# Nanobody design notes: universal stress protein from Lactobacillales

Target, a universal stress protein from Lactobacillales (possibly one domain of it): MQHYQKILIAVDGSDQAEKAFKKAANVALRNKATLYIAHIIDMRAFQSVTSFDDEMADRATAVAKNTLTDYENYAKKLGVEDIQTVIEYGAPKTLIAKQLPTQYGIDLVMMGATGLNAVERLLIGSVSEYVIRHAPCDVLVVRTDLDNTTPSA

Starting design, a nanobody (VHH) numbered sequentially along the chain shown: QVQLVESGGGLVQAGGSLRLSCAASGLTFGNYAVGWFRQAPGKEREFVAAISIADNTYYADSVKGRFTISRDNSKNTQYLQMNSLKPEDTAVYYCAAGRRGGVDIPENYDYWGQGTQVTVSS

Folding the sequences together gives this model.
């Protein structure tokens, strides 16, 4: 059976990311793995505003720190012993698929996916698709369209 | 106006120690990745150590176990403690701050100090 030691989960504060994160925390607990909780600030998402200044960057960093504190506290309360938070500016798909796994020696990337609709496969995010195709390690896609309840006993 | 000012460089015997400081004005170090780079004459600027925005520390292999990076956000200052210095550590050391991508890539740093000379004699 594969035993994971270093698990990466990227979070953005969405409900889908939260569901995937809770699964990742449980997987880290069962494997006694290091949980890397990453928040990626994509400055290109701000290119539609007339300017991106240091004040906007400071606010984005502060939000990222607060978000990661919440996730870290959840994982600690669950019993995960080794947690590292990561904040990076850059392109999410290359950071999640390549840079972060190489930098930290990640052996499992976890991420959420949405369910299919009547126009199949259009709800799969471009970041998720890229990570599945290019990551140098195992990728676990969490189905966030299910009631993913794991019996606690 | 952003300024990064290094201090603490100088001449030291091999095996000795130095502590470099970098004080910032015009930005809050706690919201940046902060780093040290060095450049010897005729060589490219090379990564030494960094603290990421999330407070993770990174070191070049050549200095790991000998150098320690830290920061004191209340003083808006970062430090590089250099122990067990070797002649190969002789260089101009630069303080840097940025928030783009990998901490070991100089192009990802937006602000740089003027540099401080470290000379390690044999």
């Amino acid at each position: 059976m594969q035993h994971y030691q270093k698990i990466l989960i990227a979070v953005d504060g969405s409900d889908q990311a939260e569901k995937a994160f809770k699964k990742a925390a449980n997987v880290a607990l069962r494997n006694k793995a290091t949980l890397y909780i990453a928040h990626i600030i994509d400055m290109r998402a701000f290119q539609s505003v007339t300017s991106f200044d240091d004040e906007m960057a400071d606010r984005a960093t502060a939000v990222a720190k607060n978000t990661l504190t919440d996730y870290e506290n959840y994982a600690k309360k669950l019993g995960v012993e080794d947690i590292q938070t990561v904040i990076e500016y850059g392109a999410p798909k290359t950071l999640i698929a390549k840079q972060l796994p190489t930098q930290y020696g990640i052996d499992l990337v976890m991420m959420g996916a949405t369910g299919l609709n009547a126009v199949e496969r259009l709800l799969i995010g471009s970041v998720s698709e890229y990570v599945i195709r290019h990551a140098p390690c195992d990728v676990l896609v969490v189905r966030t369209d299910l009631d993913n309840t794991t019996p606690s006993a | 106006q952003v300024q990064l000012v290094e201090s603490g460089g100088g001449l030291v015997q091999a095996g000795g120690s130095l502590r470099l400081s970098c004080a910032a004005s015009g930005l809050t170090f706690g919201n940046y990745a902060v780093g040290w780079f060095r450049q010897a004459p005729g060589k490219e600027r090379e990564f030494v150590a960094a603290i990421s925005i999330a407070d993770n520390t990174y070191y070049a292999d050549s200095v790991k176990g000998r150098f320690t990076i830290s920061r004191d956000n209340s003083k808006n200052t970062q430090y590089l403690q250099m122990n067990s210095l070797k002649p190969e550590d002789t260089a101009v050391y630069y303080c840097a701050a940025g928030r783009r991508g990998g901490v070991d890539i100089p192009e990802n740093y937006d602000y740089w100090g003027q540099g401080t000379q470290v000379t390690v004699s044999s």

No laboratory measurements went into this page: the structures and the binding outcomes are all computational predictions.

## Arginine 99 to glutamate, glycine 101 to arginine, tyrosine 111 to proline

Following arginine 99 to glutamate, glycine 101 to arginine and tyrosine 111 to proline, the target is predicted to be bound worse than by the starting design, which stays the working design. All three positions are in CDR3. The replacements reverse a charge, add a large charged side chain where there was none, and exchange an aromatic ring for a rigid proline. Neither design has a reliably modelled placement on the target, so contacts cannot explain the result, and the three effects cannot be separated.

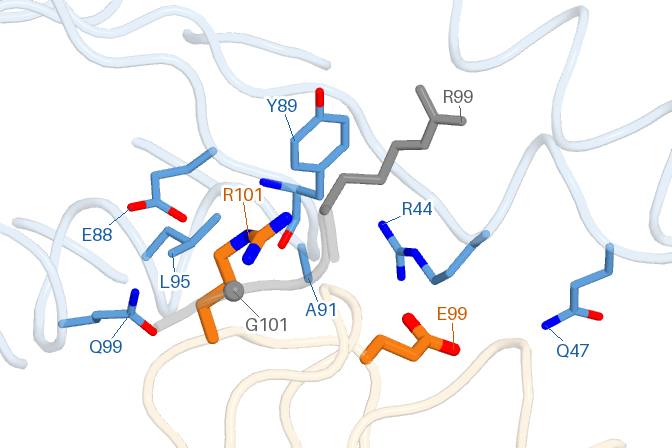
Close-up of arginine 99 to glutamate and glycine 101 to arginine, with the old side chains gray, the new ones orange and target residues including Glu88, Tyr89, Leu95 and Gln99 blue. The close-ups each come from a single predicted structure, whose polar contacts are dashed; the text counts only contacts that most of the models share.

## Tyrosine 58 to phenylalanine

Logged: tyrosine 58 to phenylalanine, in CDR2. Predicted affinity for the target is much improved, and the replacement is carried forward. The starting design offers no trustworthy contacts for Tyr58. In the new model, the binder's Phe58 rests against the target's Gln103 and Tyr104. The two side chains differ only by a hydroxyl group, so a plausible reading is that this spot favors a purely nonpolar ring, which has no hydroxyl to strip of water on binding.

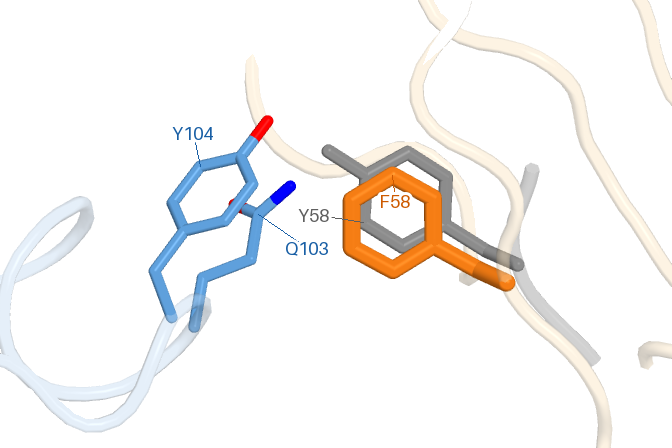
Close-up of tyrosine 58 to phenylalanine, with the target's Gln103 and Tyr104.

## Glycine 101 to proline

One would expect the glycine 101 to proline variant, compared with the working design, to bind the target more tightly, and proline is kept. This CDR3 glycine has only marginal contact with the target's Glu88, Tyr89 and Gln99. Pro101 instead sits firmly against Leu95 and Gln99. Glycine has no side chain to offer, so the likely gain is nonpolar surface placed next to a leucine.

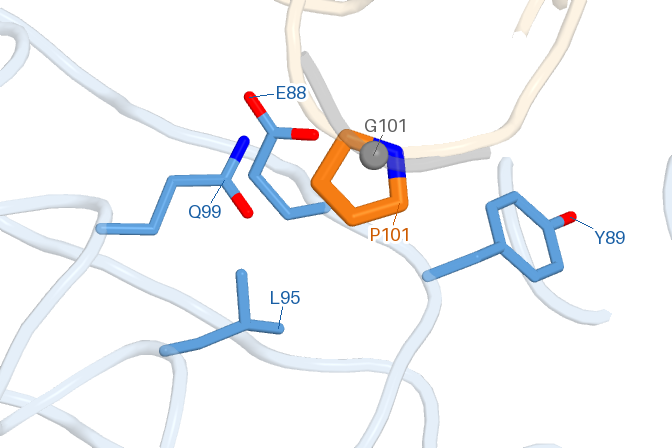
Close-up of glycine 101 to proline, with the target's Glu88, Tyr89, Leu95 and Gln99.

## Phenylalanine 29 to leucine

The phenylalanine 29 to leucine variant has been scored against the working design, and its predicted binding is judged about equivalent. The working design is left unchanged. Residue 29 is in CDR1, but neither side chain makes a lasting contact with the target in the models. Exchanging one nonpolar side chain for another away from the interface would be expected to matter little, and the prediction agrees.

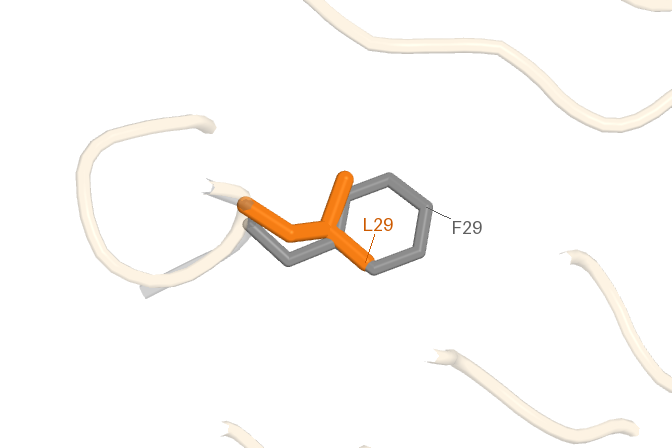
Close-up of phenylalanine 29 to leucine, where no target residue is close enough to be drawn.

## Asparagine 31 to phenylalanine

Following asparagine 31 to phenylalanine, the target is predicted to be bound about as well as by the working design, which keeps its asparagine. Asn31, in CDR1, hydrogen-bonds to the target's Asp58 and also touches Thr61. Phe31 gives up that hydrogen bond but covers more of the helix, reaching Asp58, Thr61, Ala62 and Lys65.

Two other changes appear in the model: the backbone of the binder's Ile53 gains a hydrogen bond to Lys65, while the binder's Arg71 comes near that same lysine, like charge facing like. The gains and losses may roughly cancel.

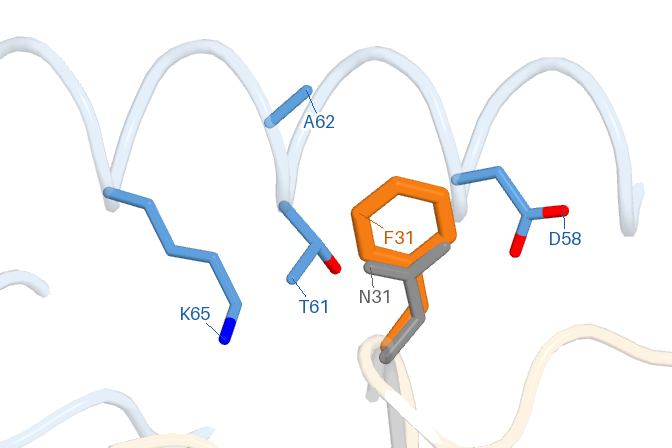
Close-up of asparagine 31 to phenylalanine, with the target's Asp58, Thr61, Ala62 and Lys65.

## Glycine 30 to tryptophan, arginine 99 to lysine, arginine 100 to asparagine

Logged: glycine 30 to tryptophan in CDR1, with arginine 99 to lysine and arginine 100 to asparagine in CDR3. Predicted affinity for the target is much worse, and none of the three is kept.

In the working design, the backbone of Gly30 hydrogen-bonds to the target's Lys65. Arg99 forms salt bridges with Asp54 and Asp58 and lies against Ala57 and Tyr89, while Arg100 has no stable contact. The variant's placement is too uncertain to show what replaces these interactions. Lysine preserves the positive charge at 99, so charge loss there cannot be the explanation, but the variant does not reveal which replacement does the harm.

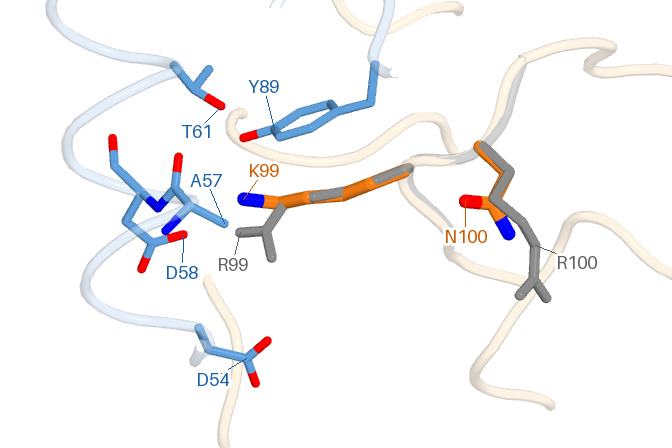
Close-up of arginine 99 to lysine and arginine 100 to asparagine, with the variant laid onto the earlier design's pose beside the target's Asp54, Ala57, Asp58, Thr61 and Tyr89.

## Serine 52 to isoleucine

One would expect the serine 52 to isoleucine variant, compared with the working design, to bind the target far more weakly, so serine stays. Ser52, in CDR2, only grazes the target's Tyr104. With isoleucine, the model no longer settles on a dependable placement. Isoleucine is much bulkier than serine, and a tight fit at this point is one possible reason that a residue with so little contact of its own matters so much.

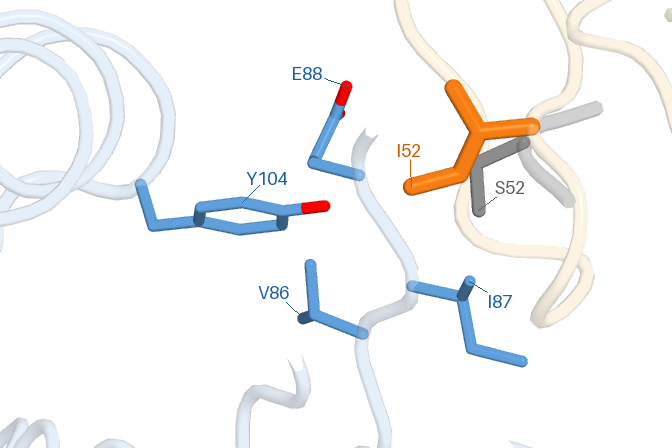
Close-up of serine 52 to isoleucine, with the target's Val86, Ile87, Glu88 and Tyr104.

## Proline 101 to threonine

The proline 101 to threonine variant has been scored against the working design, and its predicted binding is judged worse. Proline remains. Thr101 picks up a hydrogen bond to the target's Glu88 and still touches Leu95, but the contact with Gln99 disappears. The new polar interaction evidently does not compensate in the prediction, perhaps because threonine offers less nonpolar surface than proline.

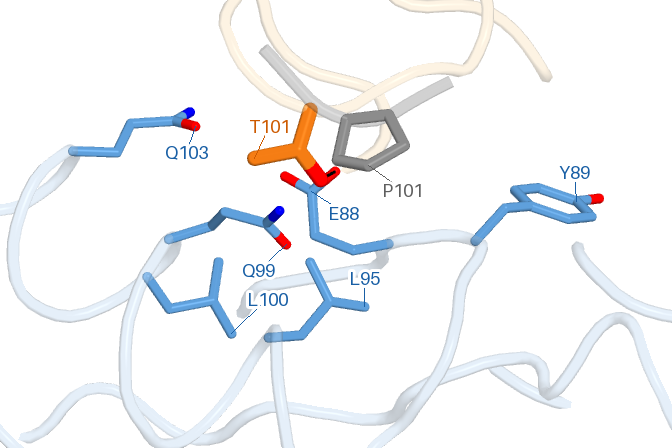
Close-up of proline 101 to threonine, with target residues including Glu88, Leu95 and Gln99.

## Asparagine 31 to serine, asparagine 56 to glycine, arginine 99 to aspartate

Following asparagine 31 to serine, asparagine 56 to glycine and arginine 99 to aspartate, the target is predicted to be bound far worse than by the working design, which is retained.

Each position has a role before the change. Asn31 hydrogen-bonds to the target's Asp58. The side chain of Asn56, in CDR2, hydrogen-bonds to the backbone of Thr85 and to Tyr104. Arg99 forms its salt bridges with Asp54 and Asp58. No dependable placement remains afterward. Aspartate at 99 would set negative charge against negative charge, a likely contributor, but the three replacements were made together and their shares are unknown.

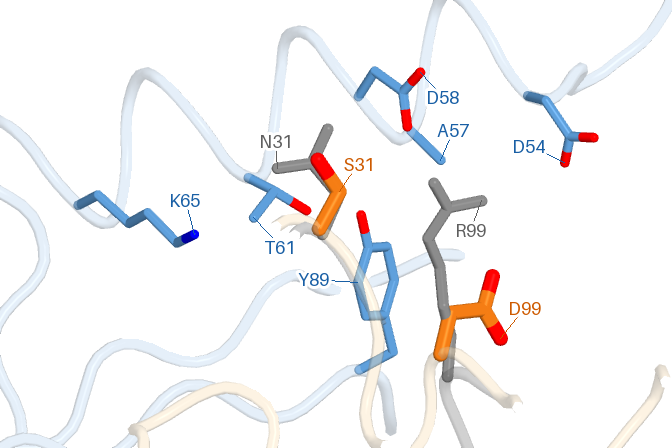
Close-up of asparagine 31 to serine and arginine 99 to aspartate, with the variant laid onto the earlier design's pose beside target residues including Asp54, Ala57, Asp58 and Tyr89.

## Threonine 28 to lysine, asparagine 31 to phenylalanine, serine 52 to alanine

Logged: threonine 28 to lysine and asparagine 31 to phenylalanine in CDR1, with serine 52 to alanine in CDR2. Predicted affinity for the target is improved, and all three are carried forward.

Phe31 again lies along Asp58, Thr61, Ala62 and Lys65 of the target. Lys28, like Thr28, has no lasting contact, and Ala52 still only brushes Tyr104. Elsewhere, the binder's Asn56 gains a hydrogen bond to Gln84. Phenylalanine 31 alone was predicted to be roughly neutral, so the benefit seems to depend on one or both of the other replacements, or on the combination. The contacts do not settle which.

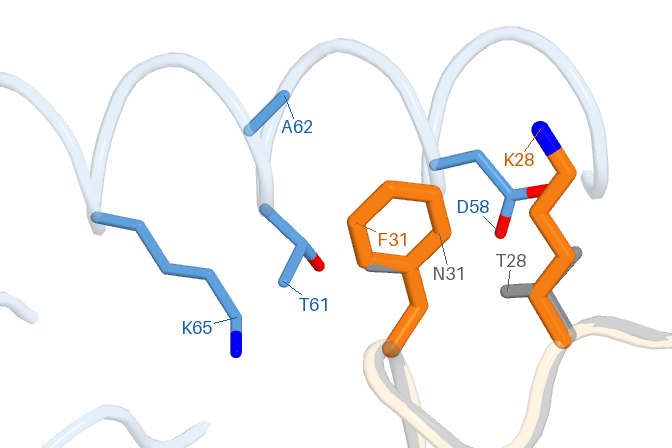
Close-up of threonine 28 to lysine and asparagine 31 to phenylalanine, with the target's Asp58, Thr61, Ala62 and Lys65.

## Phenylalanine 31 to leucine

One would expect the phenylalanine 31 to leucine variant, compared with the working design, to bind the target more weakly, so phenylalanine stays. Leu31 still meets the target's Asp58, Thr61 and Lys65 but loses Ala62. Leucine is nonpolar too, which suggests that the larger, flat aromatic ring contributes something beyond simple greasiness.

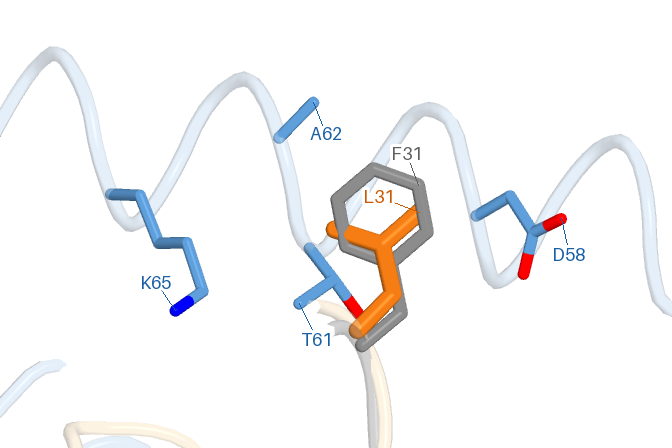
Close-up of phenylalanine 31 to leucine, with the target's Asp58, Thr61, Ala62 and Lys65.

## Phenylalanine 31 to threonine

The phenylalanine 31 to threonine variant has been scored against the working design, and its predicted binding is judged worse. Phenylalanine is kept. Thr31 reaches only Asp58 and Thr61 on the target.

The binder's Lys28 now forms a salt bridge with Asp58, but the backbone hydrogen bond from Gly30 to Lys65 is lost, as is the contact between Arg99 and Ala57. The small side chain probably covers too little of the helix, and the added salt bridge does not make up the difference.

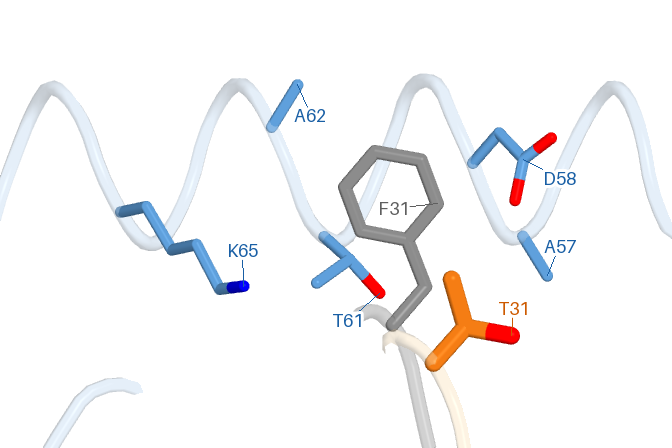
Close-up of phenylalanine 31 to threonine, with the target's Ala57, Asp58, Thr61, Ala62 and Lys65.

## Phenylalanine 31 to lysine

Following phenylalanine 31 to lysine, the target is predicted to be bound far worse than by the working design, which is unchanged. The contacts of Phe31 with Asp58, Thr61, Ala62 and Lys65 give way to a model without a reliable placement. Asp58 might have welcomed a positive charge, but the target's Lys65 is also close, and repulsion from it is a reasonable suspect.

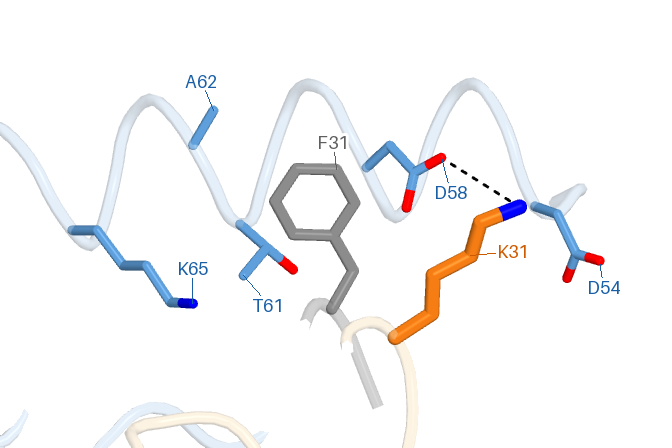
Close-up of phenylalanine 31 to lysine, with the target's Asp54, Asp58, Thr61, Ala62 and Lys65.

## Phenylalanine 31 to tyrosine, phenylalanine 58 to valine, tyrosine 111 to phenylalanine

Logged: phenylalanine 31 to tyrosine, phenylalanine 58 to valine and tyrosine 111 to phenylalanine. Predicted affinity for the target is much worse, and the working design stands.

Tyr31 keeps Asp58, Thr61 and Ala62 but loses Lys65. Val58 has no stable contact, whereas Phe58 covered Gln103 and Tyr104. Residue 111 gives up a faint touch on Asp54. The binder's Asn56 also loses its hydrogen bond to Gln84 and its packing against Tyr104. New interactions, a salt bridge from Asp55 to Lys65 and a hydrogen bond from Arg99 to Tyr89, do not rescue the prediction. Valine's smaller, non-aromatic side chain may explain the lost contact at 58, though the overall drop cannot be assigned to one replacement.

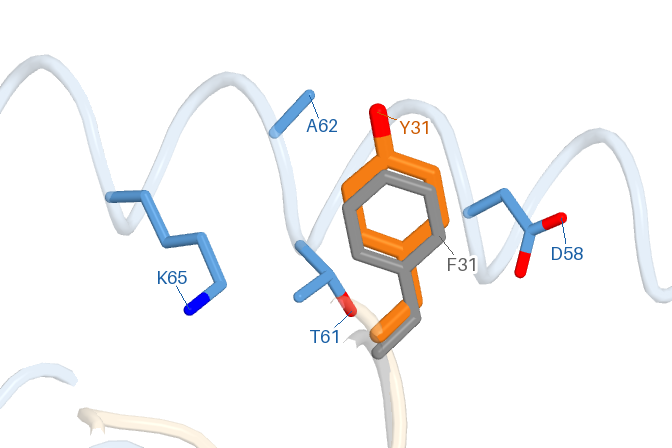
Close-up of phenylalanine 31 to tyrosine, with the target's Asp58, Thr61, Ala62 and Lys65.

## Glycine 30 to arginine, phenylalanine 58 to proline, proline 101 to arginine

One would expect the glycine 30 to arginine, phenylalanine 58 to proline and proline 101 to arginine variant, compared with the working design, to bind the target far more weakly. None of the three is adopted.

Before the change, the backbone of Gly30 hydrogen-bonds to Lys65, Phe58 covers Gln103 and Tyr104, and Pro101 rests on Leu95. Afterward, no placement is dependable. The variant removes the aromatic ring at 58 and puts charge at 101 in place of a nonpolar contact; either could hurt, but they are not tested separately here.

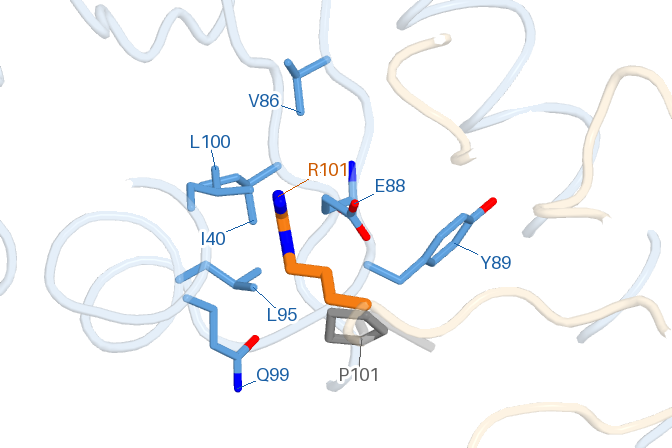
Close-up of proline 101 to arginine, with the variant laid onto the earlier design's pose beside target residues including Glu88, Tyr89, Leu95 and Gln99.

## The final design

The best design overall carries lysine 28, phenylalanine 31, alanine 52, phenylalanine 58 and proline 101. It is predicted to bind far better than the starting design, with moderate confidence in the modelled interface.

Final design: QVQLVESGGGLVQAGGSLRLSCAASGLKFGFYAVGWFRQAPGKEREFVAAIAIADNTFYADSVKGRFTISRDNSKNTQYLQMNSLKPEDTAVYYCAAGRRPGVDIPENYDYWGQGTQVTVSS

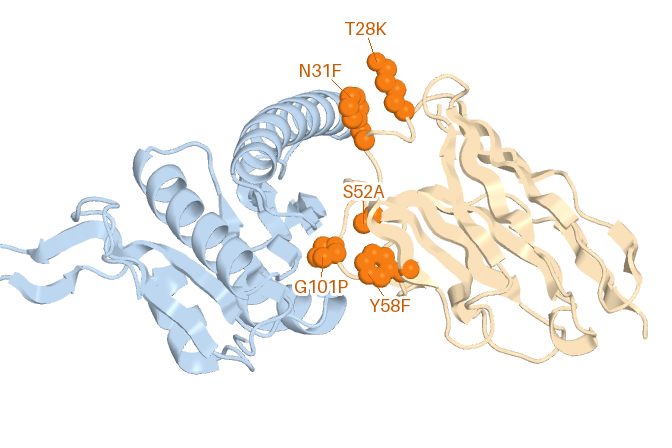
The whole final complex, with the target pale blue, the binder pale orange and the side chains that differ from the start shown as orange spheres.

## What this target wants from a binder

The predictions favor a nonpolar, largely aromatic surface supported by a few well-placed polar contacts.

At 58, they favor phenylalanine against Gln103 and Tyr104. Tyrosine is predicted to be much weaker; valine and proline appear only in poor combinations. At 101, proline beside Leu95 is favored over glycine and threonine, while arginine appears only in variants that fared badly.

At 31, phenylalanine along Asp58, Thr61, Ala62 and Lys65 is favored over leucine, threonine and especially lysine in the later design. Asparagine was its equal in the earlier one, so the advantage may depend on context. At 52, a small side chain seems safest: isoleucine is strongly disfavored, while alanine is tolerated within an improved combination.

Arg99 faces the acidic Asp54 and is worth keeping. Every variant that changed it fared worse, though always alongside other replacements. The same caution applies to Gly30, whose backbone bonds to Lys65, and to Asn56, which hydrogen-bonds to Gln84 and Tyr104. Ile53 and Ala54 cover strand residues around Ile87 and were never varied, so their preferences remain open.

The things to avoid, as far as the predictions go, are bulk at 52, positive charge at 31, and trading the nonpolar contact at 101 for a polar one.